# Nanobody mutations at a helix-and-loop surface of a family 2 glycosyl transferase

The surface covered by the nanobody was made up of helices, neighbouring loops and a little strand on a family 2 glycosyl transferase from Pseudomonadota. All structures and binding effects described here came from computation rather than experiment.

Target sequence (possibly one domain of the protein): MISGSLVLFHNDPSIFGQAITSFLEGCDGVLYIVDNSEYQSHHELFENSRVKYTFLGCNIGFGAAHNYAIHRLFPISDIHLILNPDVRFKPDVLPFLSKKMEAELDIGAMMPKVLYPNGELQYLCKLLPSPATLFFRRFIPISYFQNIINRRYELHALSEEHSAEIPSISGCFMLARTSIALKIGGFDTRYFMYMEDVDLVRRIGDHARILYEPYVFVEHGYAKGSYKNRALLIIHLKSAIKYFNKWGWFYDPIRILRNKKVIRLMHKL

Starting nanobody: EVQLVESGGGLVQTGDSLRLSCAASGSISSIDVMAWFRQAPGKQRELVARVTSNGRTFYADFAKVRFTISRDTAKQTVYLQMSSLRPEDTAVYYCAVNSRPKPYWGQGTQVTVSS

This is the structural model for those sequences.
Amino acid sequence: MISGSLVLFHNDPSIFGQAITSFLEGCDGVLYIVDNSEYQSHHELFENSRVKYTFLGCNIGFGAAHNYAIHRLFPISDIHLILNPDVRFKPDVLPFLSKKMEAELDIGAMMPKVLYPNGELQYLCKLLPSPATLFFRRFIPISYFQNIINRRYELHALSEEHSAEIPSISGCFMLARTSIALKIGGFDTRYFMYMEDVDLVRRIGDHARILYEPYVFVEHGYAKGSYKNRALLIIHLKSAIKYFNKWGWFYDPIRILRNKKVIRLMHKL
Amino acid sequence: EVQLVESGGGLVQTGDSLRLSCAASGSISSIDVMAWFRQAPGKQRELVARVTSNGRTFYADFAKVRFTISRDTAKQTVYLQMSSLRPEDTAVYYCAVNSRPKPYWGQGTQVTVSS
Repeated sequence: MISGSLVLFHNDPSIFGQAITSFLEGCDGVLYIVDNSEYQSHHELFENSRVKYTFLGCNIGFGAAHNYAIHRLFPISDIHLILNPDVRFKPDVLPFLSKKMEAELDIGAMMPKVLYPNGELQYLCKLLPSPATLFFRRFIPISYFQNIINRRYELHALSEEHSAEIPSISGCFMLARTSIALKIGGFDTRYFMYMEDVDLVRRIGDHARILYEPYVFVEHGYAKGSYKNRALLIIHLKSAIKYFNKWGWFYDPIRILRNKKVIRLMHKL
Repeated sequence: EVQLVESGGGLVQTGDSLRLSCAASGSISSIDVMAWFRQAPGKQRELVARVTSNGRTFYADFAKVRFTISRDTAKQTVYLQMSSLRPEDTAVYYCAVNSRPKPYWGQGTQVTVSS
């Protein structure tokens, strides 16, 4: 059985209604909606028998809100979808992905191809980050060199036509094996926002494969540019520091091993 | 296939203790999570507690103080120690395991707490 969780924070009901509809049409499972907003969100689909809406009234962070759902899943769900409110997809996407996870028991997490609304590819499959890829690229003043670093980090050479095992996928649309998510304790709640999905996927990767599956796709909205502000940057920097304090600033053999594996795969393509 | 055998249920008085056990057998190559659920008459089945293969525990709010879950990985057995039992704890208690590819349920054991 497939379950899902979707975290709201001041989201437009017309946008998150599409995400809810996509889930309800894509499987027979239950969608847990965790509302981190200060004021209760409203939508007619909250009354659907397969939707379990919870209003928290405060922002506890992305990972902690998903953990609210994840810790309640066993044994209701075998496969859990972590879903952003601005994602939509056709009814055949979840059956396709879930059948592959059911057939291949060593898959711990999976992400499909992700497109912008205009049809362009979002590069959400990534190497495990290093301080250089997160911090030092912001200090490179020449856009040419920034583009080279970004293309490698974001796996731009990754085929749109071939499945691949990769070290990091996005929490905007991620299928996770419920038993592994529970075994590792779900999201690390030290991250309020940013890096929490990188950390989760890294820990799933200790137990199972992380798979990119480009034969189906989902649509994910544009990032809001109106919040290019100091508050979001500070939150991101704090989360990155917590990540490197946890996994290492200068010595990270798991990162080196997993990144090297996918880089070798990409050279063969 | 996994088979689950619960034991230890019965009729007890308010304030008593009871220990439930559940042994897993069959094709049990990977049991990551073992849990206890309960279902009172006319209510939905609810989680009581769970434990992972690496010892992580989670308890429902009503169980945090009075109940203790434990696991013997060698025997593939999960236990629920219930203390200070109350009439509202009266339910059928189910053992569950999350083994790949799907979870398995026991038949349940009745716990009845008289006032």

Residues were numbered sequentially along each chain, not by an antibody scheme. Each mutant was built from the running best and compared with it.

## CDR1 and CDR2

The first mutant changed binder Arg56 to Ser in CDR2. The starting design could not be placed reliably on the target, so the arginine had no assignable contacts. Our model suggested that the mutation hindered recognition, and it was dropped. The mutant could not be placed either, leaving the result unexplained.

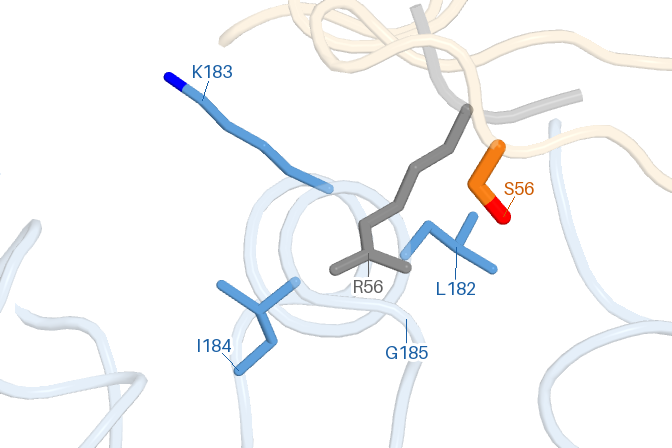
Arg56 to Ser near target Leu182, Lys183, Ile184 and Gly185, with the old side chain gray, the new one orange and target residues blue. Throughout, dashed lines are the polar contacts of just the one model drawn; the text follows the consensus of the predictions, so the two can differ.

Binder Val33 to Ile in CDR1 was paired with Asn54 to Leu in CDR2, again with no known contacts for the old residues. With both installed, the nanobody was predicted to be a superior binder and became the running best. A defined binding mode emerged, with Ile33 against target Phe74, Ser179 and Leu182, and Leu54 against target Lys183. Added nonpolar surface probably helped, although the two contributions could not be separated.

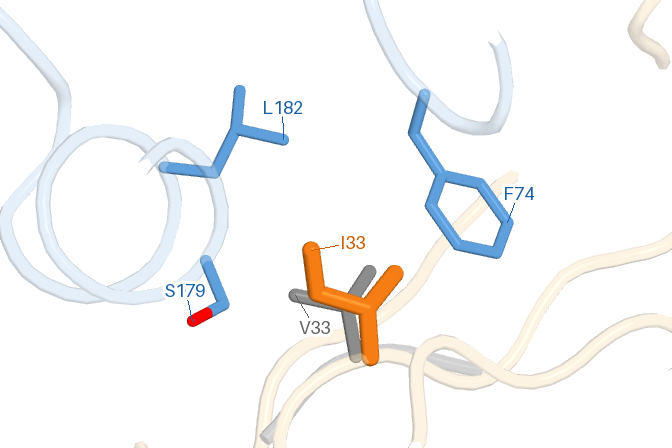
Val33 to Ile with target Phe74, Ser179 and Leu182.

Binder Ile33, resting on that largely hydrophobic patch, was next changed to Asp. This variant showed a large loss in computed affinity and was discarded. It no longer had a dependable placement, probably because a carboxylate is costly to bury against phenylalanine and leucine.

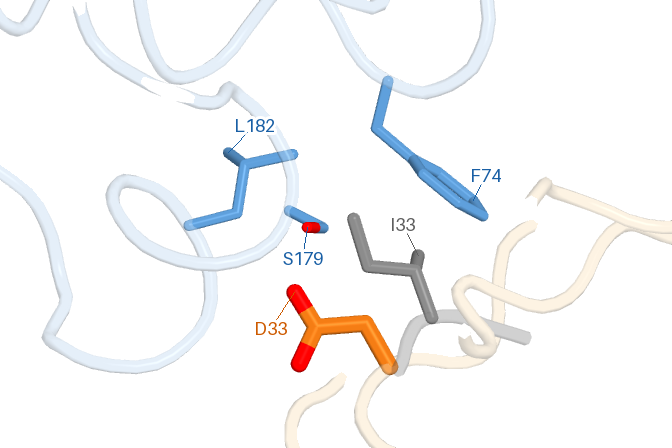
Ile33 to Asp with target Phe74, Ser179 and Leu182.

Binder Arg56, which now hydrogen-bonded to the backbone of target Lys183 and Ile184 and lay against Ile184 and Gly185, was changed to Phe. The mutation pushed predicted binding upward and was kept. Phe56 retained the contacts with Ile184 and Gly185, while binder Thr52 gained a hydrogen bond to the Lys183 backbone and Leu54 reached Ile184. Binder Arg50 lost touch with Leu182. A flat ring may have suited the exposed backbone at glycine, with Thr52 taking over part of the arginine's polar role.

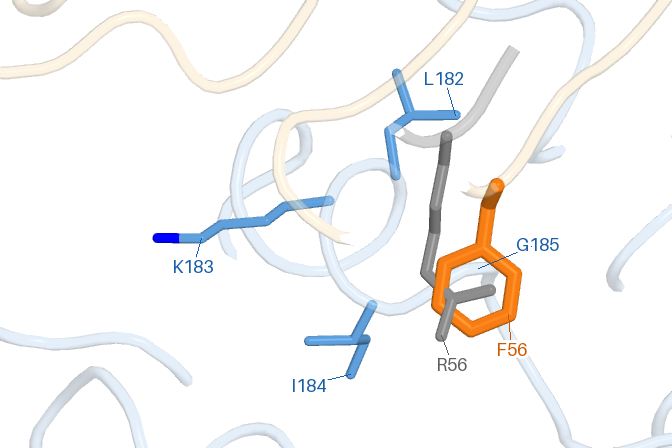
Arg56 to Phe with target Leu182, Lys183, Ile184 and Gly185.

## CDR2 and CDR3

Binder Phe56 to Ser was combined with Asn98 to Asp and Pro101 to Ser in CDR3. Phe56 had covered target Ile184 and Gly185, Asn98 had touched Phe74, and Pro101 had made no lasting contact. The model suggested that this set weakened recognition, and it was not retained. Ser56 only grazed Lys183 and Gly185, Asp98 stayed against Phe74, and Ser101 hydrogen-bonded to Ser179. Losing the ring or placing a charge beside Phe74 could each have been responsible.

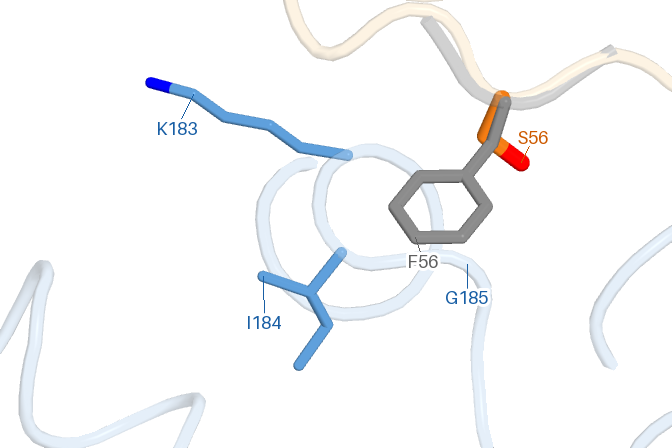
Phe56 to Ser with target Lys183, Ile184 and Gly185.

Binder Thr52, which lay against target Lys183 and hydrogen-bonded to its backbone, was changed to Ile. With isoleucine in place, the nanobody was expected to be a far inferior binder, and the threonine stayed. No reliable complex was obtained. Isoleucine is branched like threonine but larger and lacks the hydroxyl, so a lost hydrogen bond or crowding was the likely cause.

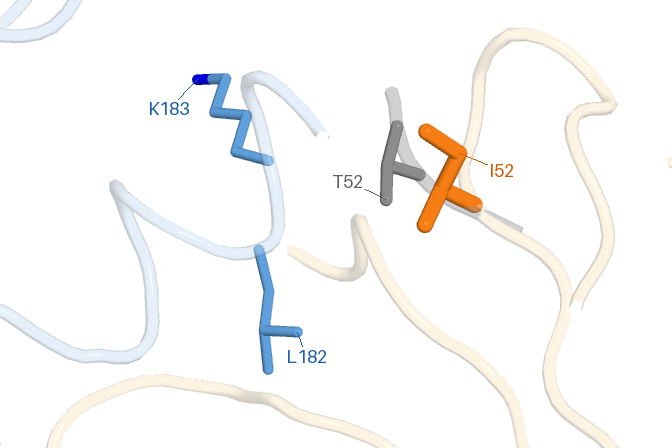
Thr52 to Ile with target Leu182 and Lys183.

Binder Asn98 to Leu was tested with Pro103 to Thr. Both old residues touched target Phe74, and the proline also met Pro75. Against the target, the pair gave essentially no change in predicted affinity and was set aside. Leu98 reached Phe74 and Ser179, Thr103 kept only Phe74, and binder Arg100 came close to the similarly charged Lys183. Small gains and losses may have cancelled.

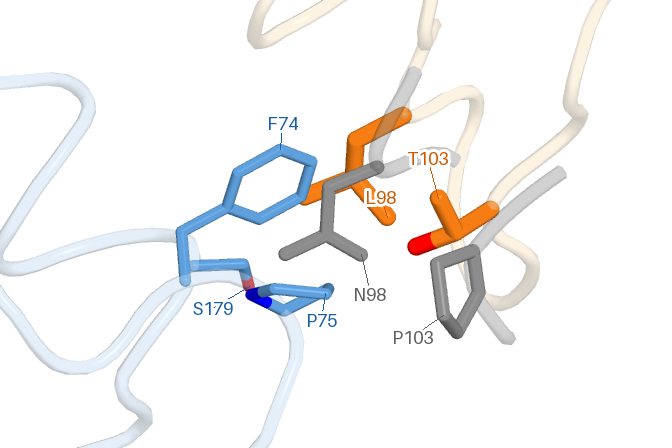
Asn98 to Leu and Pro103 to Thr with target Phe74, Pro75 and Ser179.

## The surface around target His71 and Phe74

Binder Arg50 in CDR2, which lay against target His71 and hydrogen-bonded to both its side chain and backbone, was changed to Tyr. This moved computed binding upward, and the mutant became the running best. Tyr50 still touched and hydrogen-bonded to His71 and also reached Leu182, while binder Phe56 traded Ile184 for His71. Tyrosine plausibly suited this mixed site by offering a hydroxyl to the histidine and a ring to the leucine.

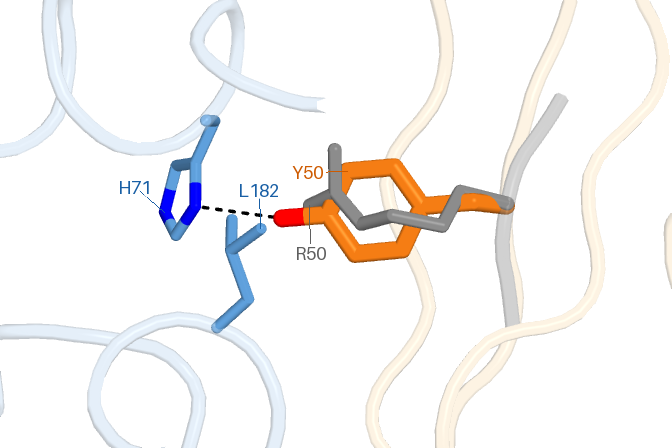
Arg50 to Tyr with target His71 and Leu182.

Binder Pro103, now touching only target Pro75, was changed to Thr on its own. The model indicated that recognition was essentially unaffected, and the proline was left in place. Thr103 met Phe74 instead, and Tyr50 lost its packing against His71. Binder Arg100 settled against target Ile180 and Arg177, despite sharing the latter's charge. The result resembled an exchange of comparable contacts.

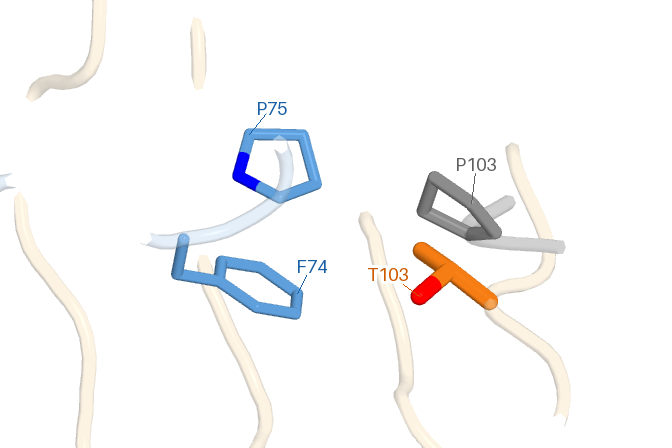
Pro103 to Thr with target Phe74 and Pro75.

The next mutant carried binder Ile33 to Gly, Phe58 to Tyr and Asn98 to Tyr. Ile33 had rested on target Phe74 and Leu182, Phe58 on His71, and Asn98 on Phe74. With these mutations, the nanobody was predicted to be a much poorer binder and was rejected. It could not be positioned with confidence. Removing the side chain at 33 was a plausible cause, given the aspartate result, but was not tested alone.

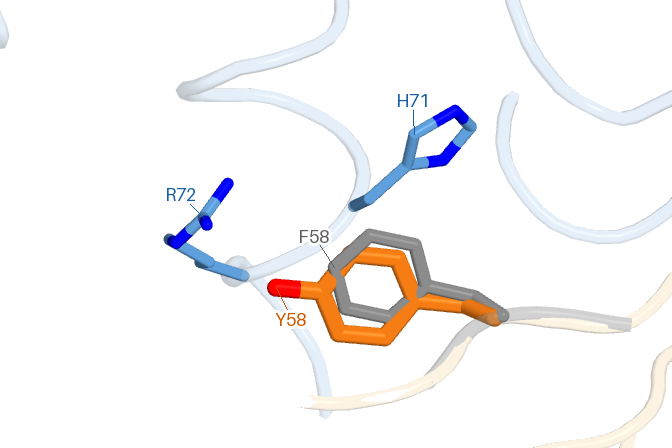
Phe58 to Tyr with target His71 and Arg72, the mutant being laid onto the earlier design's pose.

Binder Asn98 to Tyr was then combined with Ser99 to Tyr and Pro103 to Thr. Asn98 had touched target Phe74 and Pro103 had touched Pro75, whereas Ser99 had no stable partner. The variant showed a gain in modelled affinity, and all three mutations were carried forward. Tyr98 lay against Phe74 and Ser179, Thr103 spanned Phe74 and Pro75, and Tyr99 made no persistent contact. Binder Arg100 gained a hydrogen bond to the backbone of target Leu105, while Tyr50 lost its packing against His71. Because Thr103 alone had been neutral, an aromatic ring beside Phe74 or a reshaped CDR3 seemed the likelier explanation.

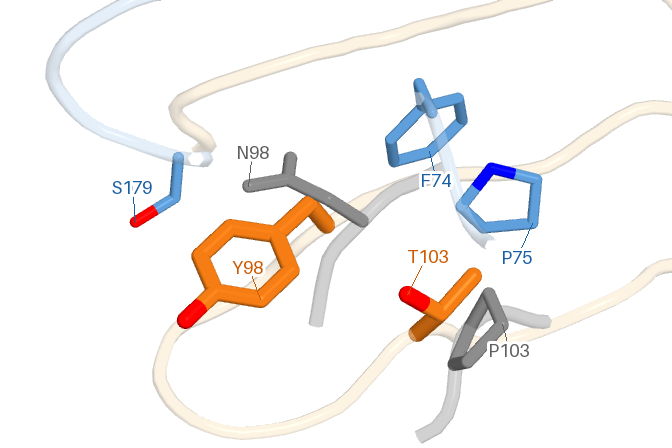
Pro103 to Thr and Asn98 to Tyr with target Phe74, Pro75 and Ser179.

## Target Lys183 and the surrounding contacts

Binder Thr52 to Asp, Ser53 to Lys and Arg100 to Tyr were introduced together. Thr52 had held target Lys183 through packing and a backbone hydrogen bond, and Ser53 had brushed the same residue. Arg100 had lain against Leu105, bonded to its backbone, near the positively charged Arg177. The set drove predicted binding sharply downward and was abandoned. No trustworthy placement remained. Disrupted backbone hydrogen bonds, or a new lysine beside Lys183, may have contributed.

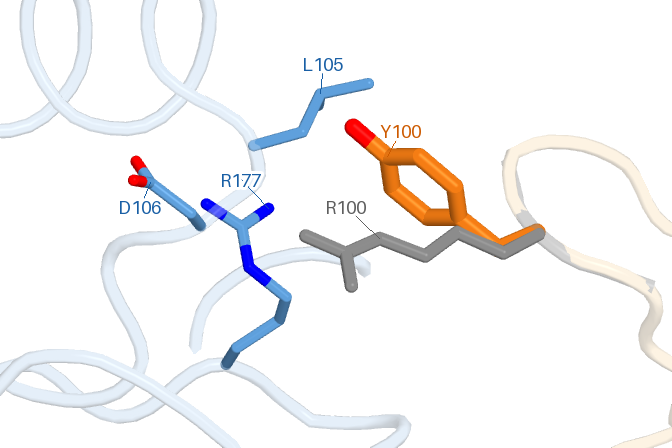
Arg100 to Tyr with target Leu105, Asp106 and Arg177, the mutant being laid onto the earlier design's pose.

Binder Ile33, still against target Phe74 and Leu182, was changed to Asn. Our model suggested that this impaired recognition, so isoleucine was retained. Asn33 kept Phe74 and hydrogen-bonded to the Ser179 backbone but lost Leu182, while Tyr50 regained its packing against His71. The new bond apparently did not repay the lost hydrophobic contact.

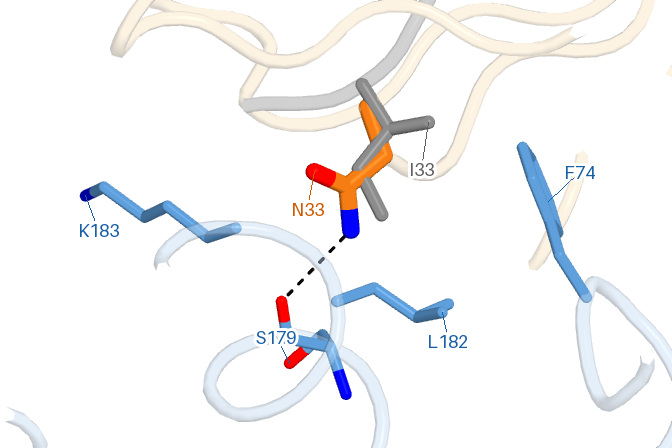
Ile33 to Asn with target Phe74, Ser179, Leu182 and Lys183.

Binder Leu54, in contact with target Lys183, Ile184 and His207, was changed to Glu. With glutamate installed, the nanobody was expected to be a roughly equivalent binder, and the running best stood. Glu54 still lay against Lys183 and Ile184 and hydrogen-bonded to His207. Tyr50 shifted its hydrogen bond to the His71 backbone, and Thr103 lost Pro75. Glutamate's methylene groups probably preserved enough packing while its charged tip found a polar partner.

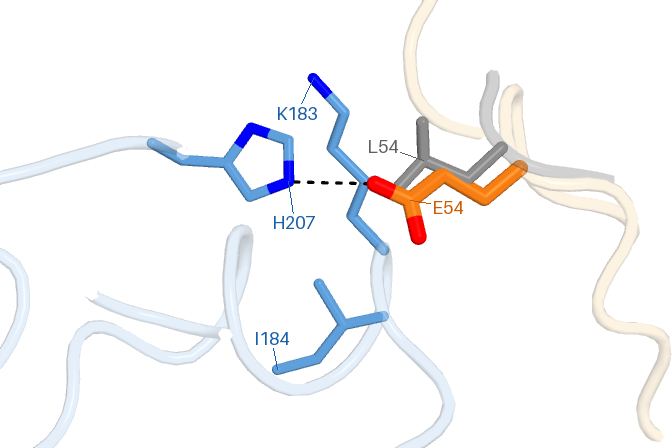
Leu54 to Glu with target Lys183, Ile184 and His207.

Binder Phe58, which rested on target His71 and Arg72, was changed to Tyr. The variant gave no appreciable change in computed affinity and was not adopted. Tyr58 kept His71 and replaced packing against Arg72 with a hydrogen bond, apparently an even trade. This tolerance made Tyr58 an unlikely cause of the earlier loss alongside Gly33.

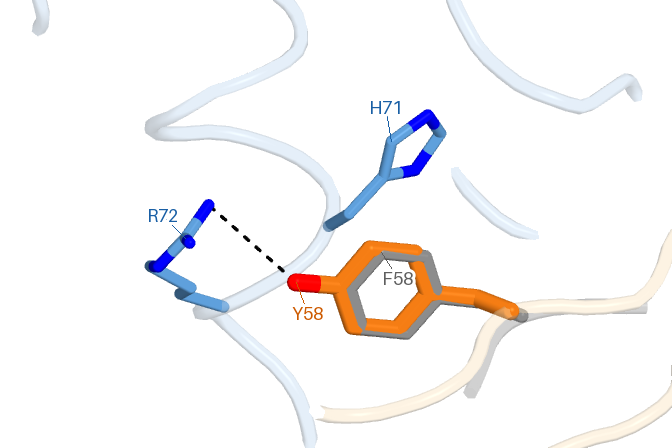
Phe58 to Tyr with target His71 and Arg72.

## The interface as a whole

The best design carried Val33 to Ile, Arg50 to Tyr, Asn54 to Leu, Arg56 to Phe, Asn98 to Tyr, Ser99 to Tyr and Pro103 to Thr. It was predicted to bind far better than the start, with a confidently modelled interface.

Final nanobody: EVQLVESGGGLVQTGDSLRLSCAASGSISSIDIMAWFRQAPGKQRELVAYVTSLGFTFYADFAKVRFTISRDTAKQTVYLQMSSLRPEDTAVYYCAVYYRPKTYWGQGTQVTVSS

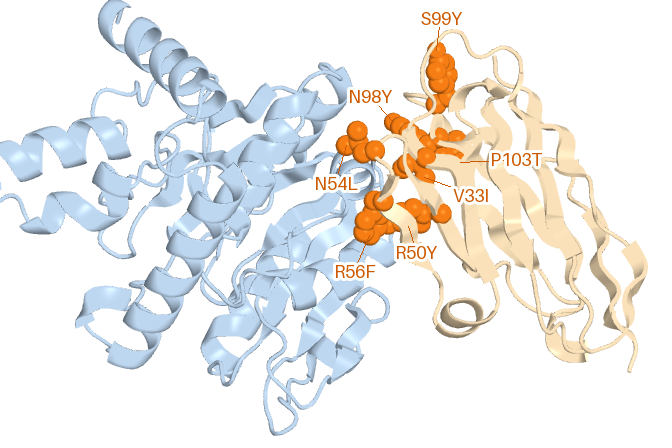
The whole final complex, with the target pale blue, the binder pale orange and side chains that differ from the start as orange spheres.

The predictions favored nonpolar cover for target Phe74, Pro75 and Leu182, supplied by binder Ile33, Ala35, Phe37, Tyr98, Thr103 and Trp105. They also favored aromatic residues around target His71 and Gly185, with Tyr at binder position 50, Phe at 56, and Phe or Tyr at 58. Target Lys183 was best met by the small hydroxyl-bearing Thr52, alongside an untested salt bridge from binder Asp32. Binder Arg100 added a hydrogen bond to the target Leu105 backbone. Position 54 accepted Leu or Glu, and 103 accepted Pro or Thr. The modelled results argued against polar or charged residues at 33 and a bulkier nonpolar residue at 52 and, less firmly, against glycine at 33 or serine at 56.